Student: What is the target?

Tutor: An ArnR1-like winged helix-turn-helix domain-containing protein from Planctomycetaceae, possibly just one domain of it. The site is mostly helical and rich in alanine, with neighboring loops.

Student: The target sequence is MTDCMTDITAPRRLDDSSRRLLEAYAASTAVLLATNPEHDGRIDRLHDVDGLTDDELPMLHGQLLAAGLIEFDLNDRDGGVYSITSEGKRLLSKTSEAESESDAA

The starting binder, a nanobody, is QVQLQESGGGLVQPGGSLRLSCAASGFTVSDYIMGWFRQAPGKEREFVAASLSRYGITNYADSVKGRFTISTDNAKNTVYLQMNSLNSGDTAVYYCAALPFRPGVGRYLEDASYWGQGTQVTVSS

How should I read the results?

Tutor: Every structure and binding outcome here is a prediction, with no affinity measurement behind it. Numbering runs sequentially along each chain, without an antibody scheme. Edits are always in the binder, and each round is compared with the working design, the best so far.

Student: The first round combines Leu52Gly in CDR2 with Pro103Leu and Tyr108Arg in CDR3. On the target, Leu52 touches Ala27 and Val31, Pro103 touches Leu92 and Ser96, and Tyr108 meets Pro37. What happens?

Tutor: The combination is predicted to impair binding and is dropped. Gly52 and Arg108 hold no lasting contact, and Leu103 only grazes the target's Ser96. Lost nonpolar contact is a likely cause, though no edit is isolated.

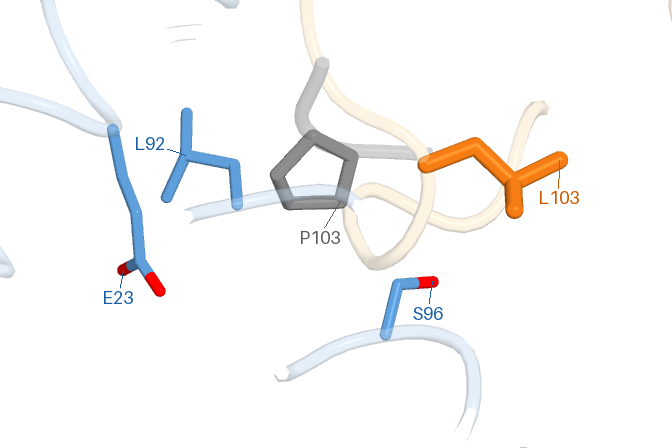
Pro103Leu near the target's Leu92 and Ser96, with the old side chain gray, the new one orange and target residues blue. Here and below, any dashes link polar atoms that lie close in one sampled model; some don't hold up in repeat predictions, and the text doesn't count them.

Student: What about Phe101Ile, Arg102Ser and Arg107Phe in CDR3? Phe101 covers the target's Ala26, Ala27 and Ala30, Arg102 hydrogen-bonds to its Ser100, and Arg107 brushes its Ala34.

Tutor: They are predicted to impair binding greatly, so we discard them. No reliable complex emerges. Removing a flat ring from the alanines may matter, but I cannot separate the edits.

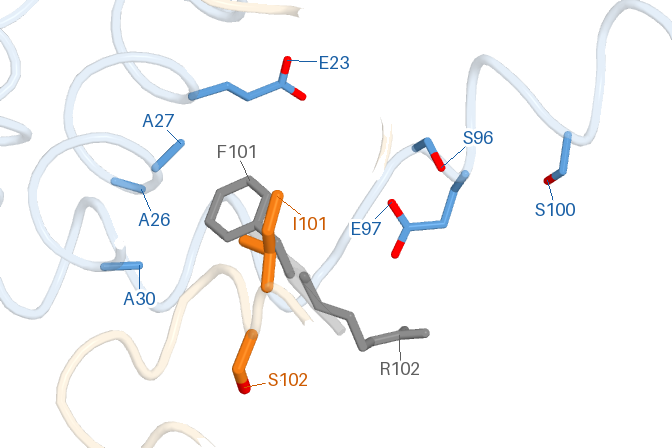
Phe101Ile and Arg102Ser, with the target's Ala26, Ala27, Ala30 and Ser100.

Student: And Pro103Val alone, replacing the proline beside the target's Leu92 and Ser96?

Tutor: Predicted binding is essentially unchanged, and proline stays. Valine meets the target's Lys89 and Leu92, so one compact nonpolar residue seems to substitute for another. The binder's Arg102 loses its hydrogen bond at no evident net cost.

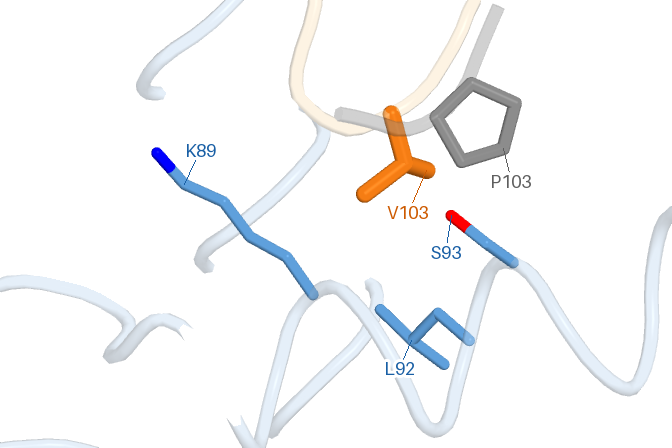
Pro103Val by the target's Lys89, Leu92 and Ser93, with the old binder laid onto the new pose.

Student: Tyr55 in CDR2 lies against the target's Glu23 and Ala27, hydrogen-bonding to the glutamate. What does Tyr55Arg do?

Tutor: It is predicted to impair binding severely and is rejected. The binder has no dependable placement. Arginine could in principle pair with glutamate, but a flexible, charged chain may be a poor replacement for tyrosine's broad ring.

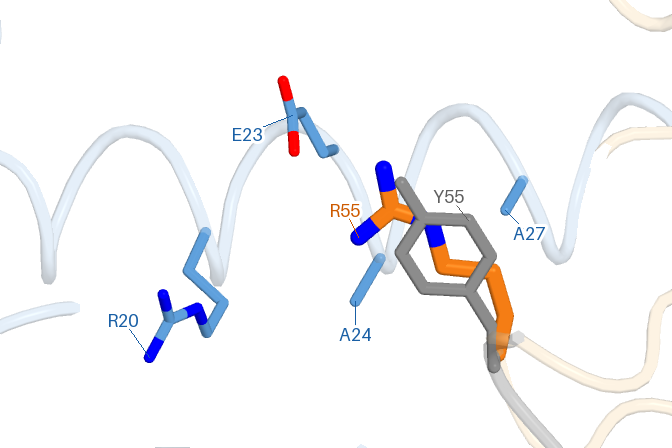
Tyr55Arg near the target's Arg20, Glu23 and Ala27, with the variant laid onto the earlier design's pose.

Student: Gly106 in CDR3 has no regular partner on the target. How does Gly106Tyr fare?

Tutor: This edit is predicted to improve binding, and it enters the working design. The ring settles against the target's Thr29, Ala30, Leu33 and Lys89. It probably buries unused surface between helices, including the hydrocarbon part of the lysine. The binder's Arg102 again gives up its hydrogen bond.

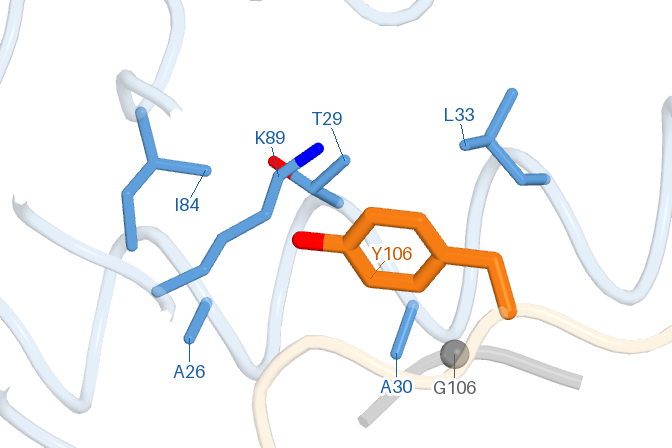
Gly106Tyr among the target's Thr29, Ala30, Leu33 and Lys89.

Student: Next come Tyr55His, Ile57Phe, Phe101Pro and Tyr108Lys. On the target, Tyr55 touches Glu23 and Ala27; Ile57 touches Ala27, Ser28 and Val31; Phe101 covers its alanines; and Tyr108 meets Ala34 and Pro37.

Tutor: Together they are predicted to impair binding sharply, and none is kept. His55 retains its partners, but Pro101 loses its hold, Phe57 leaves Ala27, and Lys108 leaves Ala34. The binder's Leu52 also slips off Val31. Thinner coverage of the helix probably explains it.

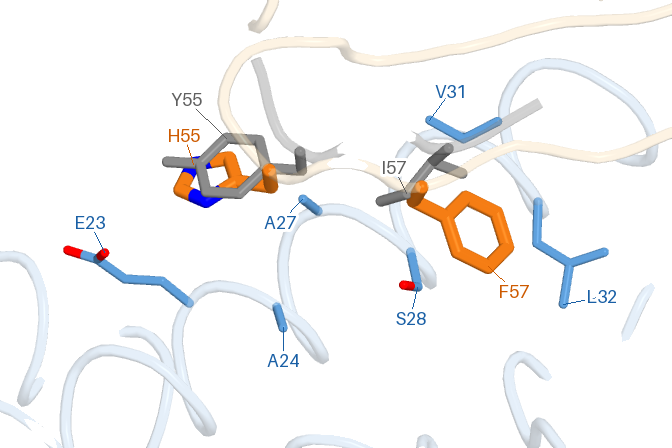
Ile57Phe and Tyr55His, with the target's Glu23, Ala27, Ser28 and Val31.

Student: What about Pro103Val with Tyr106 present? Proline now touches the target's Leu92 and has a backbone hydrogen bond to its Ser93.

Tutor: Again the prediction hardly moves, so proline remains. Valine contacts Lys89 and Leu92 without the Ser93 bond, apparently an even trade.

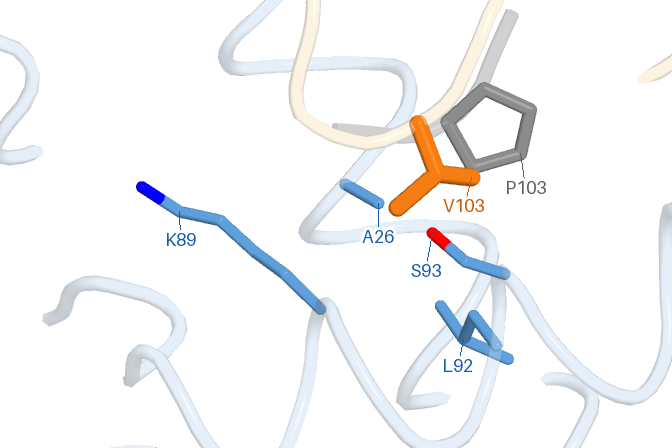
Pro103Val beside the target's Lys89, Leu92 and Ser93.

Student: Now Pro100Arg, Phe101Tyr, Tyr108Asn and Glu110Arg, all in CDR3. Pro100 and Glu110 have no stable contacts, while Phe101 covers the target's Ala26, Ala27 and Ala30, and Tyr108 its Ala34 and Pro37.

Tutor: The set is predicted to improve binding, and all four carry forward. Tyr101 stays on Ala27 and Ala30 and adds a hydrogen bond to the backbone of Ala27. Asn108 keeps Pro37, and neither arginine engages the target. The new bond could help, but so could a change in loop shape, and no edit can take sole credit.

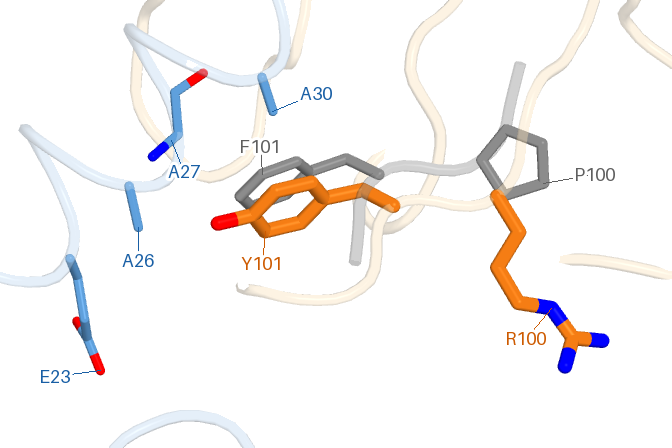
Phe101Tyr and Pro100Arg, with the target's Ala26, Ala27 and Ala30.

Student: How about Leu52Phe, Ile57Ser and Leu109Phe? Leu52 and Ile57 share the target's Ala27 and Val31, and Ile57 also reaches Ser28. Leu109, in CDR3, rests on the target's Ala34, with a hydrogen bond between their backbones.

Tutor: These are predicted to impair binding, and the working design stands. Ser57 hydrogen-bonds to Ser28, and Phe109 keeps Ala34 while adding the target's Thr35. However, positions 52 and 57 both release Val31, and the binder's Tyr101 leaves Ala27. The new polar bonds seem not to repay those losses.

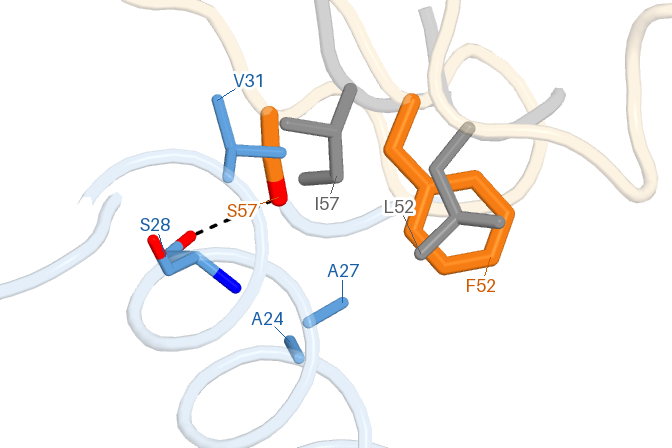
Ile57Ser and Leu52Phe near the target's Ala27, Ser28 and Val31.

Student: And Leu52Arg by itself, replacing the leucine on the target's Ala27 and Val31?

Tutor: That is predicted to impair binding heavily, so leucine stays. Arginine keeps only Ala27. The binder's Tyr55 gains a hydrogen bond to the target's Glu23, but its Asn108 loses Pro37. This nonpolar patch probably suits leucine's shape and offers nothing to offset a charge.

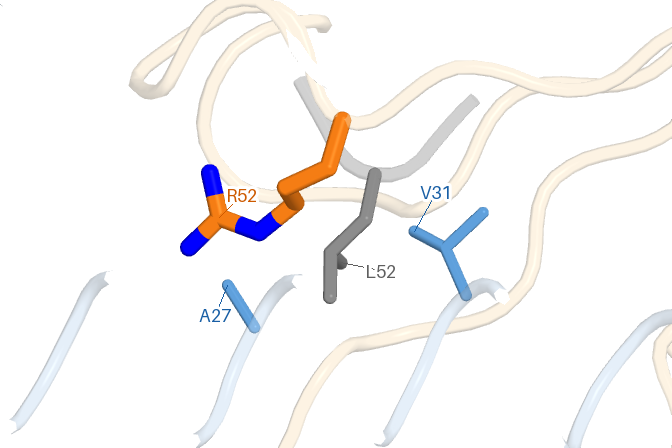
Leu52Arg by the target's Ala27 and Val31.

Student: Consider Leu99Gly, Tyr101Phe, Gly104Glu and Tyr106Phe in CDR3. Leu99 skims the target's Ala34, and Gly104 its Lys89. Tyr101 touches Ala27 and Ala30, bonding to the former, and Tyr106 contacts Thr29, Ala30, Leu33 and Lys89.

Tutor: This group is predicted to impair binding and is set aside. Phe101 covers the alanines without the hydrogen bond, Phe106 keeps its partners, Gly99 makes no contact, and Glu104 hydrogen-bonds to the target's Ser93. The contacts give no clear explanation, though adding one glycine and removing another could alter the loop.

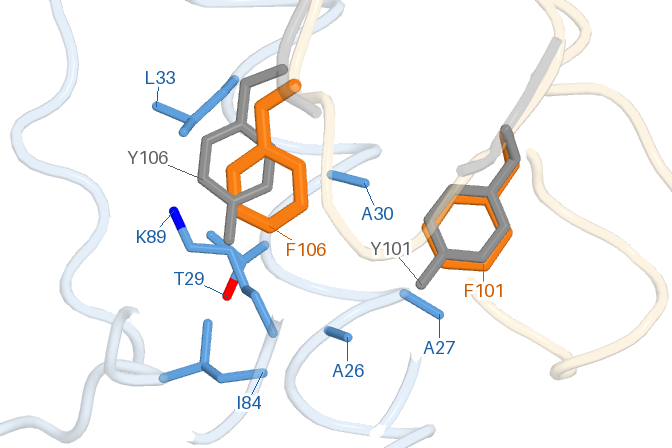
Tyr106Phe and Tyr101Phe, with the target's Ala27, Thr29, Ala30, Leu33 and Lys89.

Student: What of Ile33Trp, Asn59Leu, Asn108Lys and Leu109Val? Ile33, in CDR1, sits on the target's Ala30 and Val31. Asn59, in CDR2, hydrogen-bonds to its Thr35, while Asn108 touches its Pro37 and Leu109 holds its Ala34.

Tutor: They are predicted to impair binding drastically, and all are discarded. There is no trustworthy pose to inspect. Tryptophan might crowd the helix, and leucine's side chain cannot form asparagine's hydrogen bond, but neither cause is established.

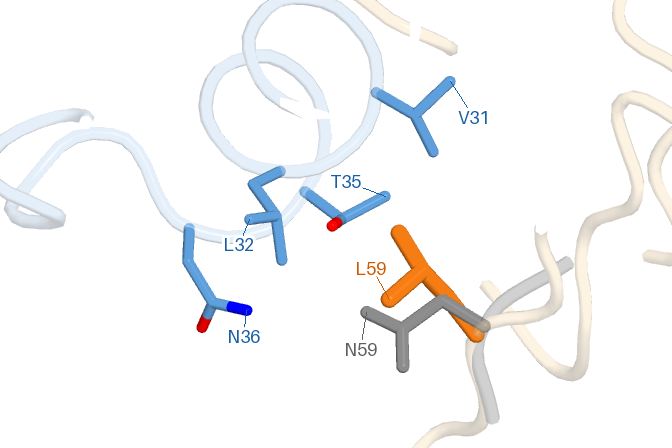
Asn59Leu near the target's Leu32, Thr35 and Asn36.

Student: Suppose Tyr101Phe and Tyr106Phe come with Ile57Val. The tyrosines have the same partners as before, and Ile57 touches the target's Ala27, Ser28 and Val31.

Tutor: Binding is predicted to stay about level, so nothing is adopted. Val57 keeps those contacts, Phe101 covers the alanines, and Phe106 also reaches the target's Ile84. The rings seem to matter more than their hydroxyls. That points toward Leu99Gly or Gly104Glu in the earlier setback, unless Val57 is compensating here.

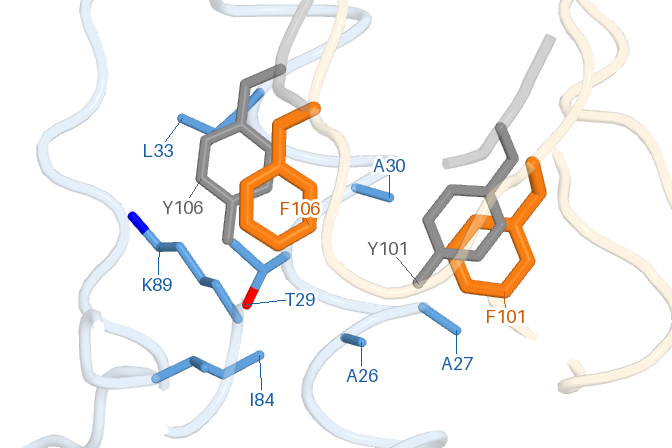
Tyr106Phe and Tyr101Phe among the target's Ala26, Ala30, Leu33, Ile84 and Lys89.

Student: Then Arg102Glu, Pro103Val and Ser113Asp in CDR3? Only Pro103 has a consistent partner, the target's Leu92.

Tutor: The trio is predicted to improve binding and joins the working design. Val103 keeps Leu92, and neither acidic residue engages the target, so contacts do not explain the gain. Since valine alone was neutral in earlier designs, the acidic edits may contribute through charge or loop shape.

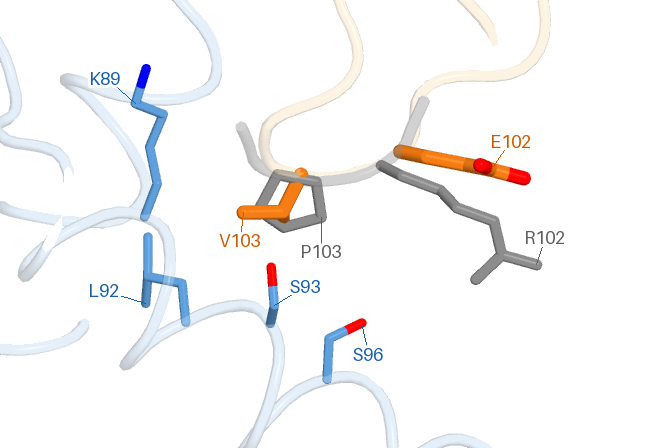
Pro103Val and Arg102Glu, with the target's Lys89, Leu92, Ser93 and Ser96.

Student: Arg107 only brushes the target's Leu33 and Ala34. What does Arg107Val do?

Tutor: It makes little difference to predicted binding, and arginine stays. Valine just grazes Ala34, suggesting this position is peripheral.

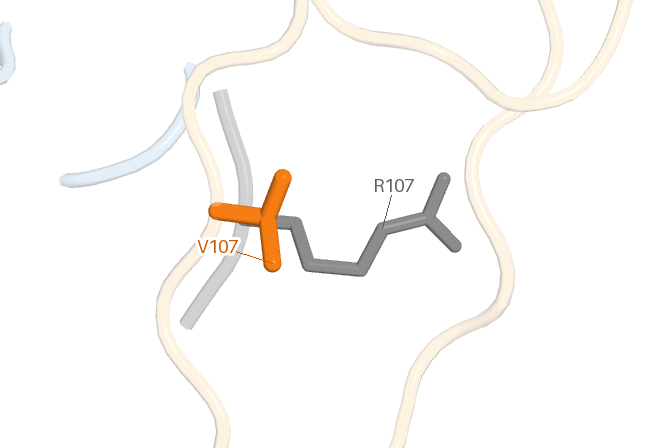
Arg107Val, with no target residue close enough to be drawn.

Student: Next are Ile33Thr, Gly56Tyr, Tyr101Lys and Leu109Ile. On the target, Ile33 touches Ala30 and Val31, Gly56 in CDR2 skims Asp50, Tyr101 holds Ala27 and Ala30, and Leu109 holds Ala34.

Tutor: These are predicted to impair binding greatly and are left out. No credible arrangement appears. Putting polar threonine and charged lysine against a nonpolar face may be costly, though the other edits could contribute.

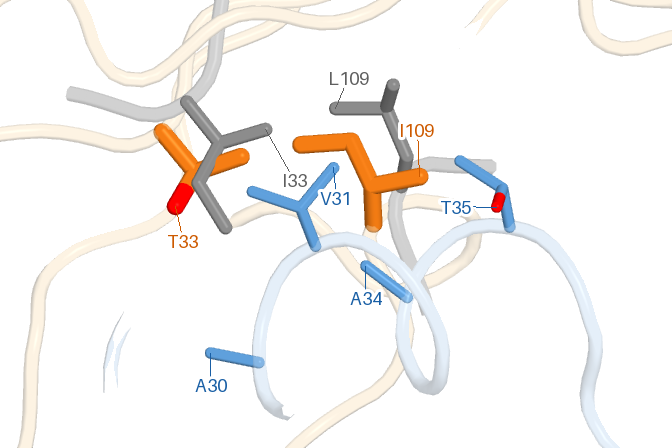
Leu109Ile and Ile33Thr, with the target's Ala30, Val31, Ala34 and Thr35.

Student: And Leu52Phe, Arg107Met and Leu109Lys? Leu52 covers the target's Ala27 and Val31, Arg107 brushes Leu33 and Ala34, and Leu109 has its contact and backbone bond with Ala34.

Tutor: The combination is predicted to impair binding badly and is not kept. Phe52 retains both partners, and Met107 grazes Leu33. Lys109 shifts to the target's Pro37, abandoning Ala34 and the bond, while the binder's Tyr101 loses its hydrogen bond too. Losing the Ala34 anchor is a plausible cause, though it is not isolated.

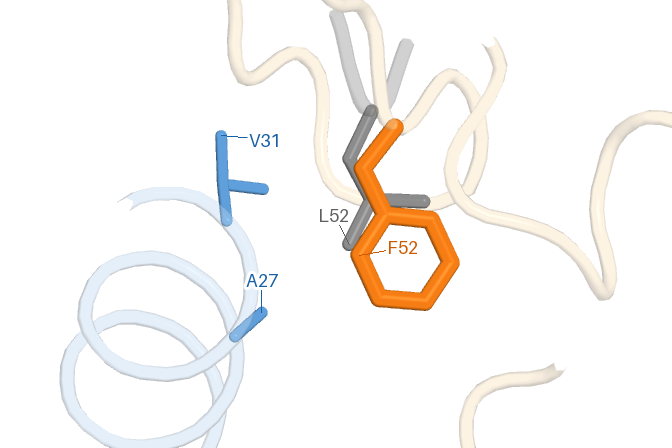
Leu52Phe beside the target's Ala27 and Val31.

Student: What about Ile33Val, Leu52Asp and Tyr55Phe? Ile33 touches the target's Ala30 and Val31, Leu52 its Ala27 and Val31, and Tyr55 its Ala27.

Tutor: They are predicted to impair binding severely, so the working design holds. Phe55 spreads over the target's Arg20, Glu23, Ala24 and Ala27 and forms a backbone bond with its Asp50. Yet Val33 loses Ala30, and Asp52 scarcely reaches its partners. Extra contact at the edge apparently cannot make up for a loosened center with a charge beside it.

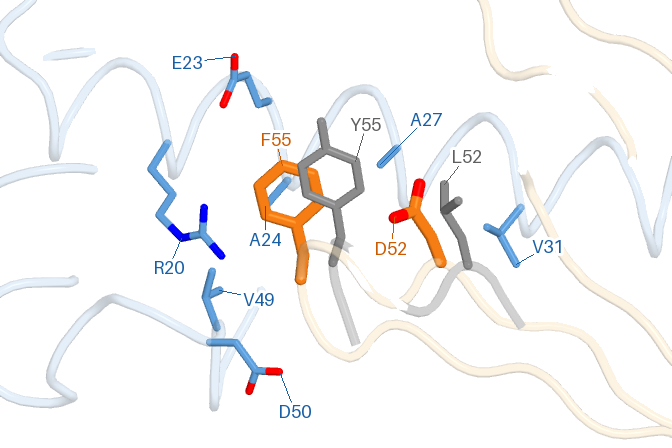
Tyr55Phe and Leu52Asp, with the target's Arg20, Glu23, Ala27, Val31 and Asp50.

Student: Which design is best overall?

Tutor: The one carrying Pro100Arg, Phe101Tyr, Arg102Glu, Pro103Val, Gly106Tyr, Tyr108Asn, Glu110Arg and Ser113Asp. Its modelled interface is confident, and its predicted binding is far better than the starting design's.

Its sequence is QVQLQESGGGLVQPGGSLRLSCAASGFTVSDYIMGWFRQAPGKEREFVAASLSRYGITNYADSVKGRFTISTDNAKNTVYLQMNSLNSGDTAVYYCAALRYEVGVYRNLRDADYWGQGTQVTVSS

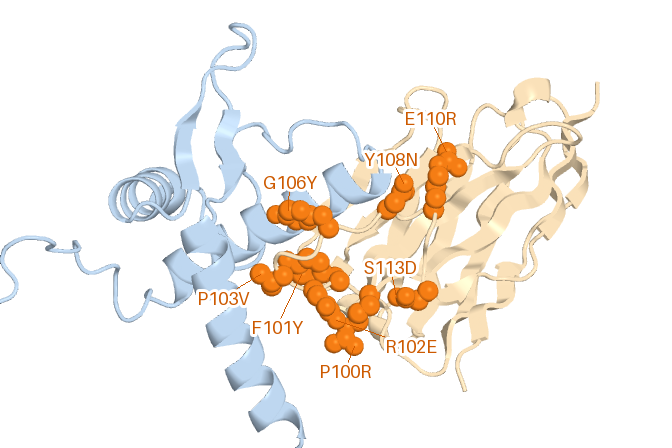
The whole final complex, with the target pale blue, the binder pale orange and side chains that differ from the start as orange spheres.

Student: So what does this target want from a binder?

Tutor: The predictions favor close, nonpolar coverage of the target's Ala27, Ala30, Val31 and Ala34. The binder supplies it with aliphatic side chains at 33, 52, 57 and 109, and aromatic rings at 55 and 101. Another ring at 106, reaching the target's Thr29 and Leu33, is the only gain traced to a single edit. Proline or valine suits 103, beside the target's Leu92. The binder's framework Phe47 and Asn59 meet the target's Thr35, and Leu109 keeps a backbone bond to its Ala34.

The predictions argue against arginine at 52 or 55 and, less directly because those edits came in groups, against charges at 101 or 109, losing the ring at 101, or replacing Ile33. They also disfavor buying new hydrogen bonds at the expense of contact with the central helix.